# Minibinder design against a putative Sphingomonadales glycosyltransferase

A tryptophan on one helix of a putative glycosyltransferase from Sphingomonadales is the landmark of this binding site, which also takes in charged helical residues and loops rich in glycines and aromatic rings.

Target sequence: MMDELAVDIVLRTHNRAPILEEAVESLFAADATGVQFRLLLVDNASSDGTAALIARMATRFGPRLVPLFEARPGGQHALNCAIARAEAPIIAFFDDDERVGAQWLQTIRREFAKPDTVFITGPCRPLWQGAAPDWLPAGYGGVLGIIDYGTARMRFYRDFGGMLTQGNCALRRWVFDATGPYPADLATAEDRWLNAWLEAEGAEGYYCPDFAVAHLMQAERLDPAYFTRWAAREGRDRAVSDHLSGLPSLFGYRWYWTQMMRSVTMLALRRGSRADRFRARLDLIQARANAATAVRRMIRVGAGG

Starting binder: SDDKAAKEAREEAKDIAIQAVIYILYKAKKAKKSKKEVQKLIDAGKNIYKEVAELQGVGDKVDLDDFEKELKDFYKSL

All structures and binding effects described here are computed by models, and none is a laboratory measurement. The binder has three helices and 78 residues, so higher residue numbers belong to the target. Each design mutates the baseline, the best binder so far, and is compared with it.

## 1. Y26L

Y26, on binder helix 1, rests against target L247, P248 and F251. Leucine here is predicted to diminish binding. The design has no reliable pose, but the broad ring may cover this nonpolar patch better than leucine does.

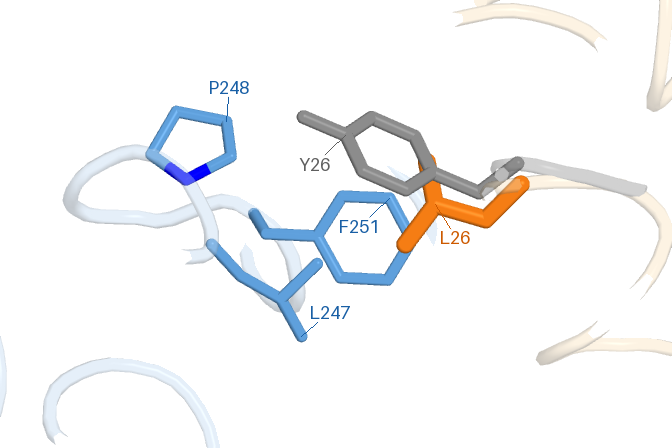
Y26L overlaid on the baseline pose, with the old side chain gray, the new one orange and target L247, P248 and F251 blue. The close-ups each come from a single predicted structure, whose polar contacts are dashed; the description keeps to bonds found in a majority of the models.

## 2. S77K

S77, on helix 3, makes a backbone hydrogen bond with target R254. With lysine, predicted affinity decreases. The binder's placement is uncertain, though repulsion between lysine and the arginine is a plausible cause.

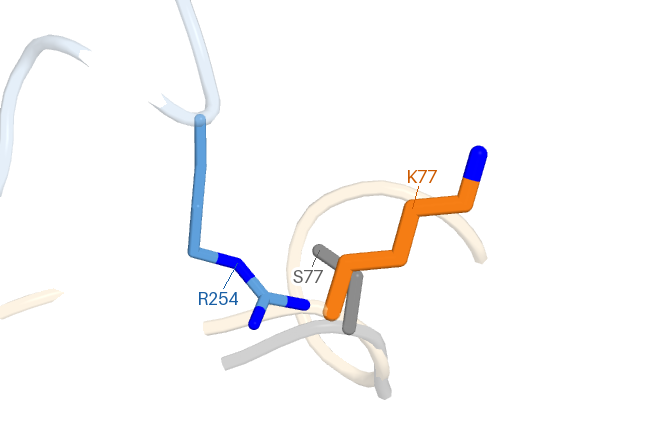
S77K overlaid on the baseline pose beside target R254.

## 3. E11D/A20G/I22A

On helix 1, E11 has no steady partner, A20 touches target Y149 and shares a backbone hydrogen bond with G161, and I22 leans on W255. Predicted affinity is essentially unchanged, and the baseline stays.

D11 is also unpaired, G20 keeps only the backbone bond, and A22 no longer reaches W255. Binder Y23 gains a hydrogen bond and packing with target E199, while Y23 and Y26 both lose F251. The gains and losses may cancel.

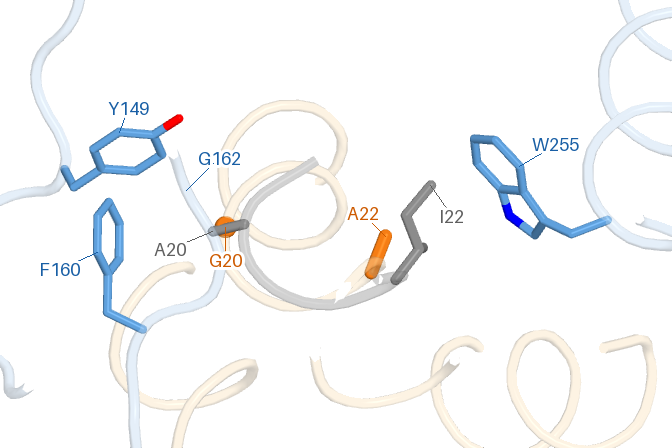
A20G/I22A with target Y149, F160, G162 and W255.

## 4. E8A/V52M/L55Y

E8 on helix 1 grazes target S273. On helix 2, V52 sits against Y149, and L55 brushes D148 and G150. The predicted effect is negative, with no dependable pose. Larger side chains might crowd the Y149 loop, but no mutation can be singled out.

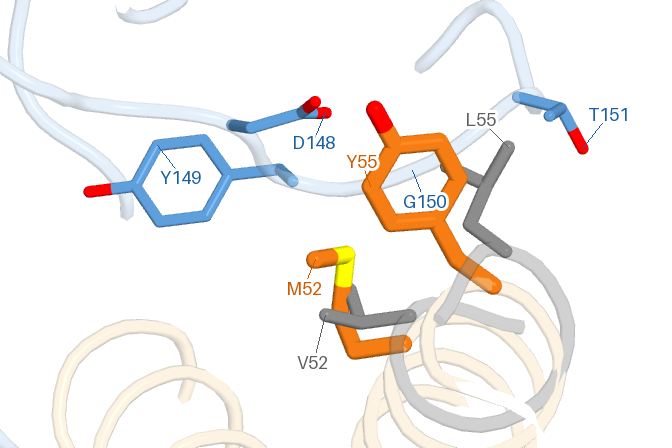
V52M/L55Y with target D148, Y149, G150 and T151.

## 5. E51L

E51 on helix 2 lies against target T151 and hydrogen-bonds to its backbone and side chain. The mutation is predicted to diminish binding. New contacts are unresolved, but leucine's side chain cannot form either bond, which probably matters.

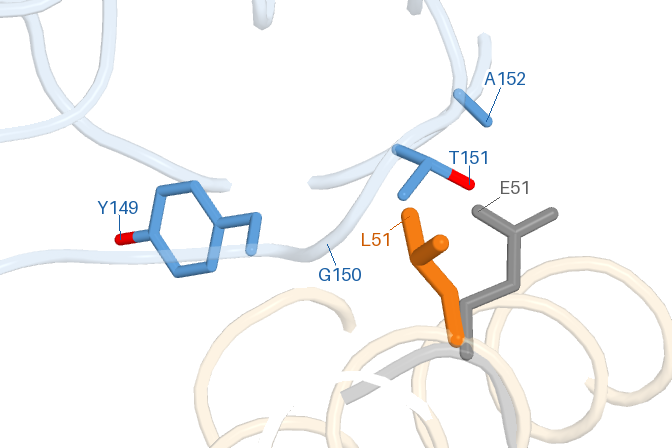
E51L overlaid on the baseline pose near target Y149, G150, T151 and A152.

## 6. Q19Y/A31K/L55V

On helix 1, Q19 only just reaches target R238 and A31 has no regular contact, while L55 on helix 2 skims D148 and G150. Predicted affinity decreases. Without a trustworthy pose, the contacts cannot explain the loss.

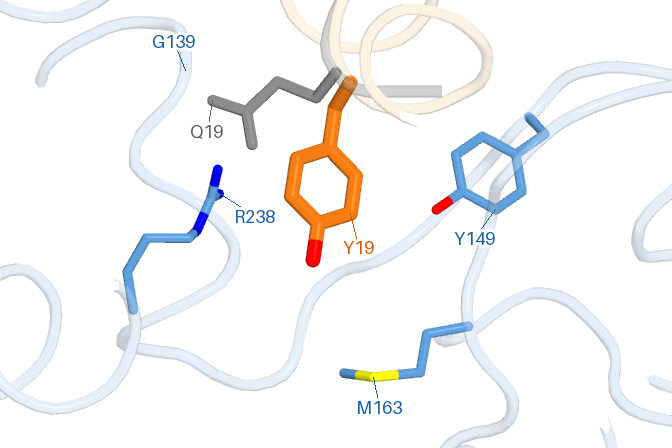
Q19Y overlaid on the baseline pose among target G139, Y149, M163 and R238.

## 7. K4L/I22F/F74Y

K4, early in helix 1, lightly touches target S273, while I22 and helix 3's F74 both meet W255. Together the mutations have a negative predicted effect and leave the pose in doubt. Disturbed packing around the tryptophan is one possible reason.

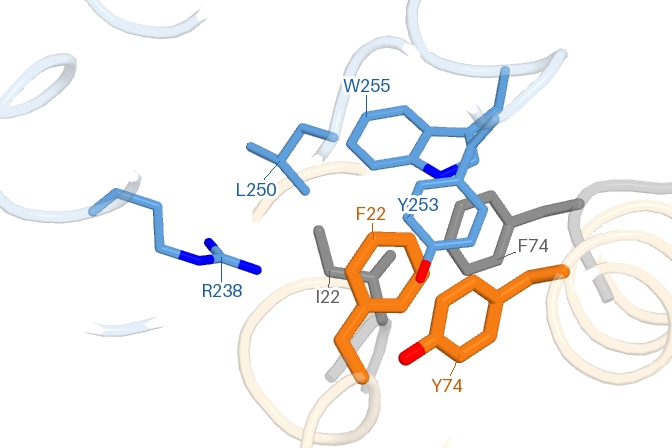
I22F/F74Y with target R238, L250, Y253 and W255.

## 8. Y23K/I24S/E51R

On helix 1, Y23 hydrogen-bonds to target R238 and D242 and touches L247 and F251, while I24 nestles against Y157, R158, F160 and G161. E51 holds T151. This combination is predicted to diminish binding, and no clear pose emerges. Three sets of contacts are at risk, so the cause cannot be narrowed to one.

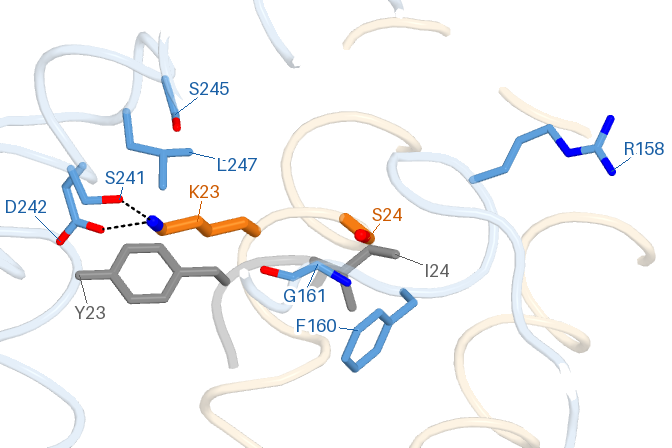
Y23K/I24S with target R158, F160, G161, D242, S245 and L247.

## 9. I24L

I24 faces the target loop at Y157, R158, F160 and G161, and leucine is its isomer. Predicted affinity increases sharply, and I24L enters the baseline.

L24 keeps Y157, F160 and G161 and trades R158 for D159. Elsewhere, Y23 and Y26 lose target F251, and binder I48 loses Y149. Branching farther from the backbone may fit the loop better and favor the helix, although the contacts alone do not explain so large a gain.

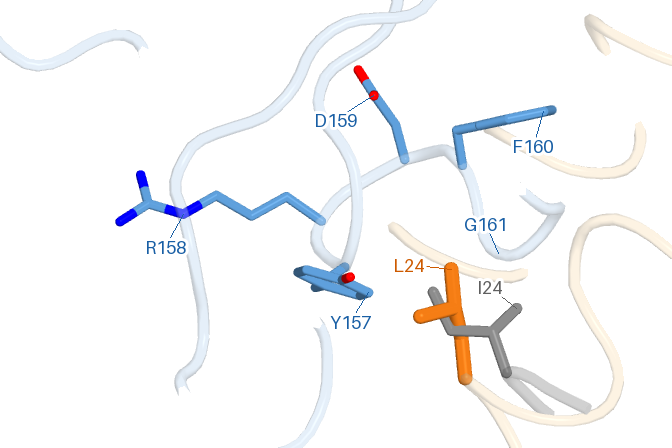
I24L against target Y157, R158, D159, F160 and G161.

## 10. I48W

In the new baseline, I48 on helix 2 touches target M154. The predicted effect of tryptophan is strongly negative. No pose is reliable, but the double ring is probably too bulky for this spot.

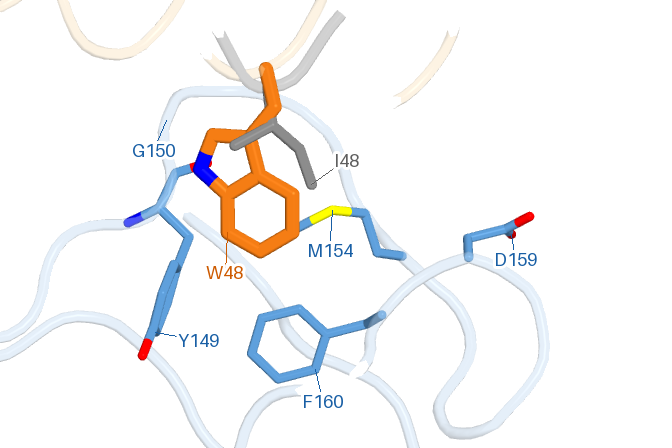
I48W with target Y149, G150, M154, D159 and F160.

## 11. I22K

I22 lies near target W255 but has no lasting contact in this baseline. Lysine is predicted to diminish binding greatly, leaving the binder's position uncertain. Since alanine is tolerated within design 3, the likelier problem is a long, charged side chain among aromatic rings.

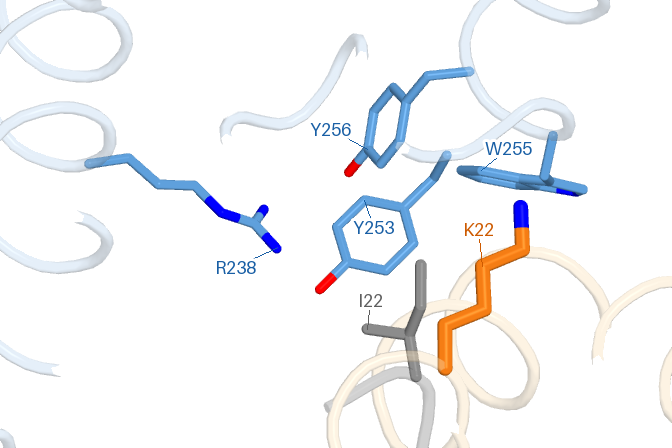
I22K overlaid on the baseline pose near target R238, Y253, W255 and Y256.

## 12. I18V

I18 on helix 1 presses against target W255. Predicted affinity decreases when it is trimmed by one carbon. V18 still touches W255, but the baseline's salt bridge between binder E11 and target R262 disappears. A looser fit on the ring may let the helix shift.

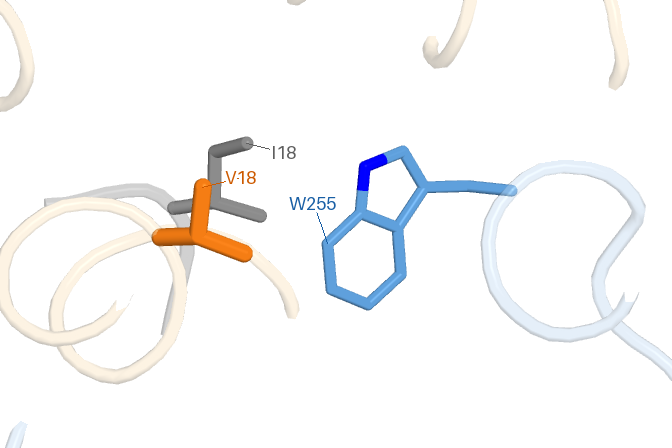
I18V beside target W255.

## 13. E51Y

E51 still makes both hydrogen bonds to target T151. With tyrosine, predicted affinity decreases steeply and the new contacts cannot be assigned. As with leucine, losing the carboxylate that grips the loop is the likely cost.

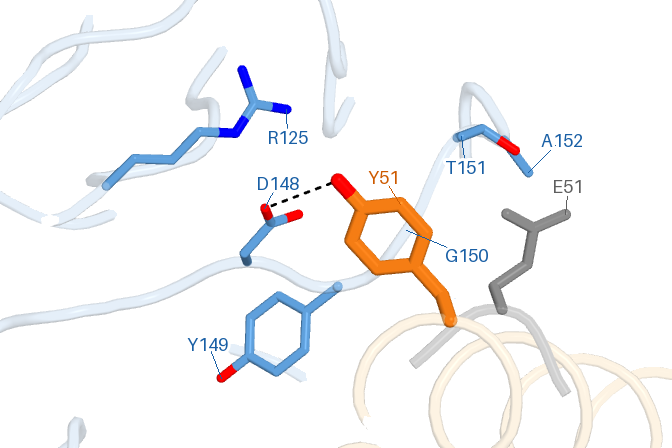
E51Y with target R125, D148, Y149, G150, T151 and A152.

## 14. E8T/Y23R/F74W

E8 sits near the like charge of target D276. Y23 hydrogen-bonds to R238 and D242 and lies against R238, L247 and Y253, while F74 contacts Y253 and W255. The trio is predicted to boost binding greatly, and all three join the baseline.

R23 forms salt bridges with target E199 and D242, hydrogen-bonds to S245 and retains L247. T8 grazes A138, and W74 rests on W255. Pairing with two acids, relief of repulsion and a broader ring could each contribute, but none is tested alone.

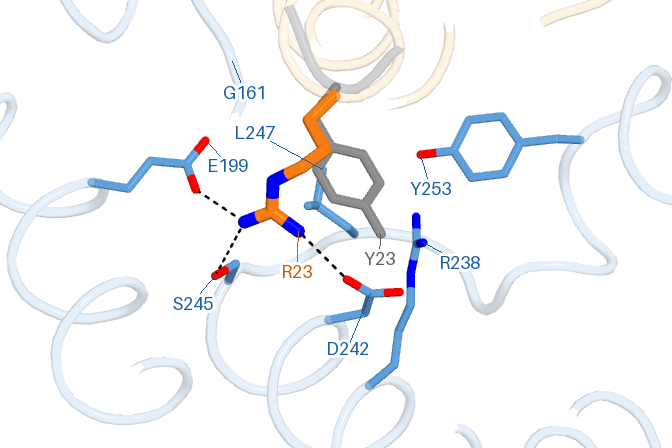
Y23R among target E199, R238, D242, S245, L247 and Y253.

## 15. L24G

L24 fits against target Y157, F160 and G161. Removing its side chain has a strongly negative predicted effect, so leucine stays.

G24 makes no steady contact, and binder L55 loses G150. A20 gains Y149 and a backbone hydrogen bond to G162, and E51 adds packing on T151. These apparently cannot offset the lost nonpolar contact, and glycine may also loosen the helix.

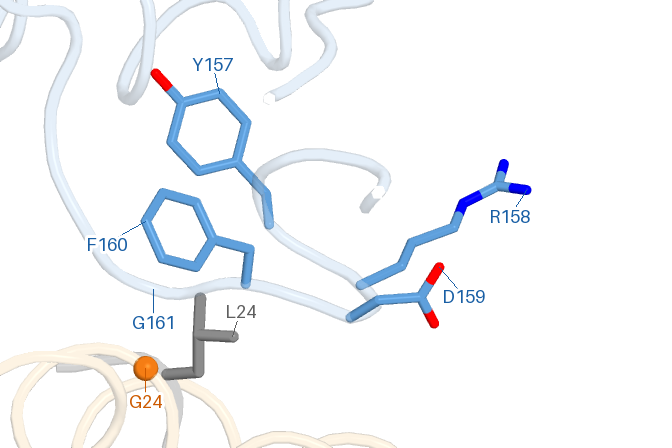
L24G with target Y157, R158, D159, F160 and G161.

## The best design

Design 14 ranks highest, carrying E8T/Y23R/I24L/F74W. Its predicted binding is far better than the starting binder's, and its interface is modelled with confidence.

Final binder: SDDKAAKTAREEAKDIAIQAVIRLLYKAKKAKKSKKEVQKLIDAGKNIYKEVAELQGVGDKVDLDDFEKELKDWYKSL

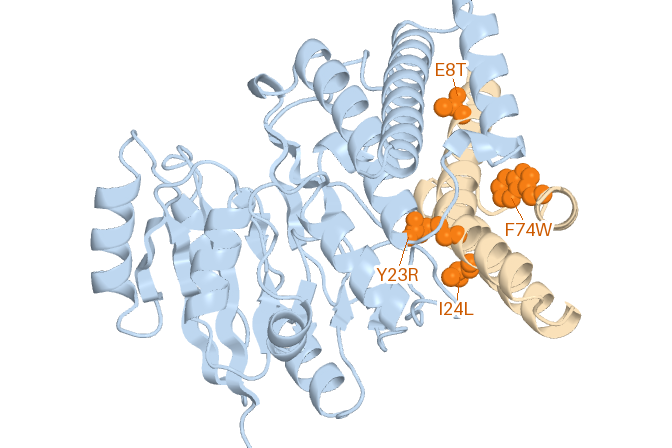
The whole final complex, with the target pale blue, the binder pale orange and side chains that differ from the start as orange spheres.

## What this target wants from a binder

Along the target loops, the predictions favor leucine at binder position 24, against Y157, F160 and G161, and glutamate at 51, bonded to T151. They also prefer isoleucine at 48 on M154, isoleucine at 18 on W255, and tyrosine at 26 over L247 and P248. Single mutations support each choice.

Arginine at 23, paired with target E199 and D242, tryptophan at 74 on W255, and neutral threonine at 8 are favored as a set. In the final model, binder E11, D15 and K27 add salt bridges to target R262, R279 and E199, respectively.

The predictions argue against shrinking binder positions 18, 24 or 26, putting a bulky ring at 48, replacing the acid at 51, and placing lysine at 22 or 77.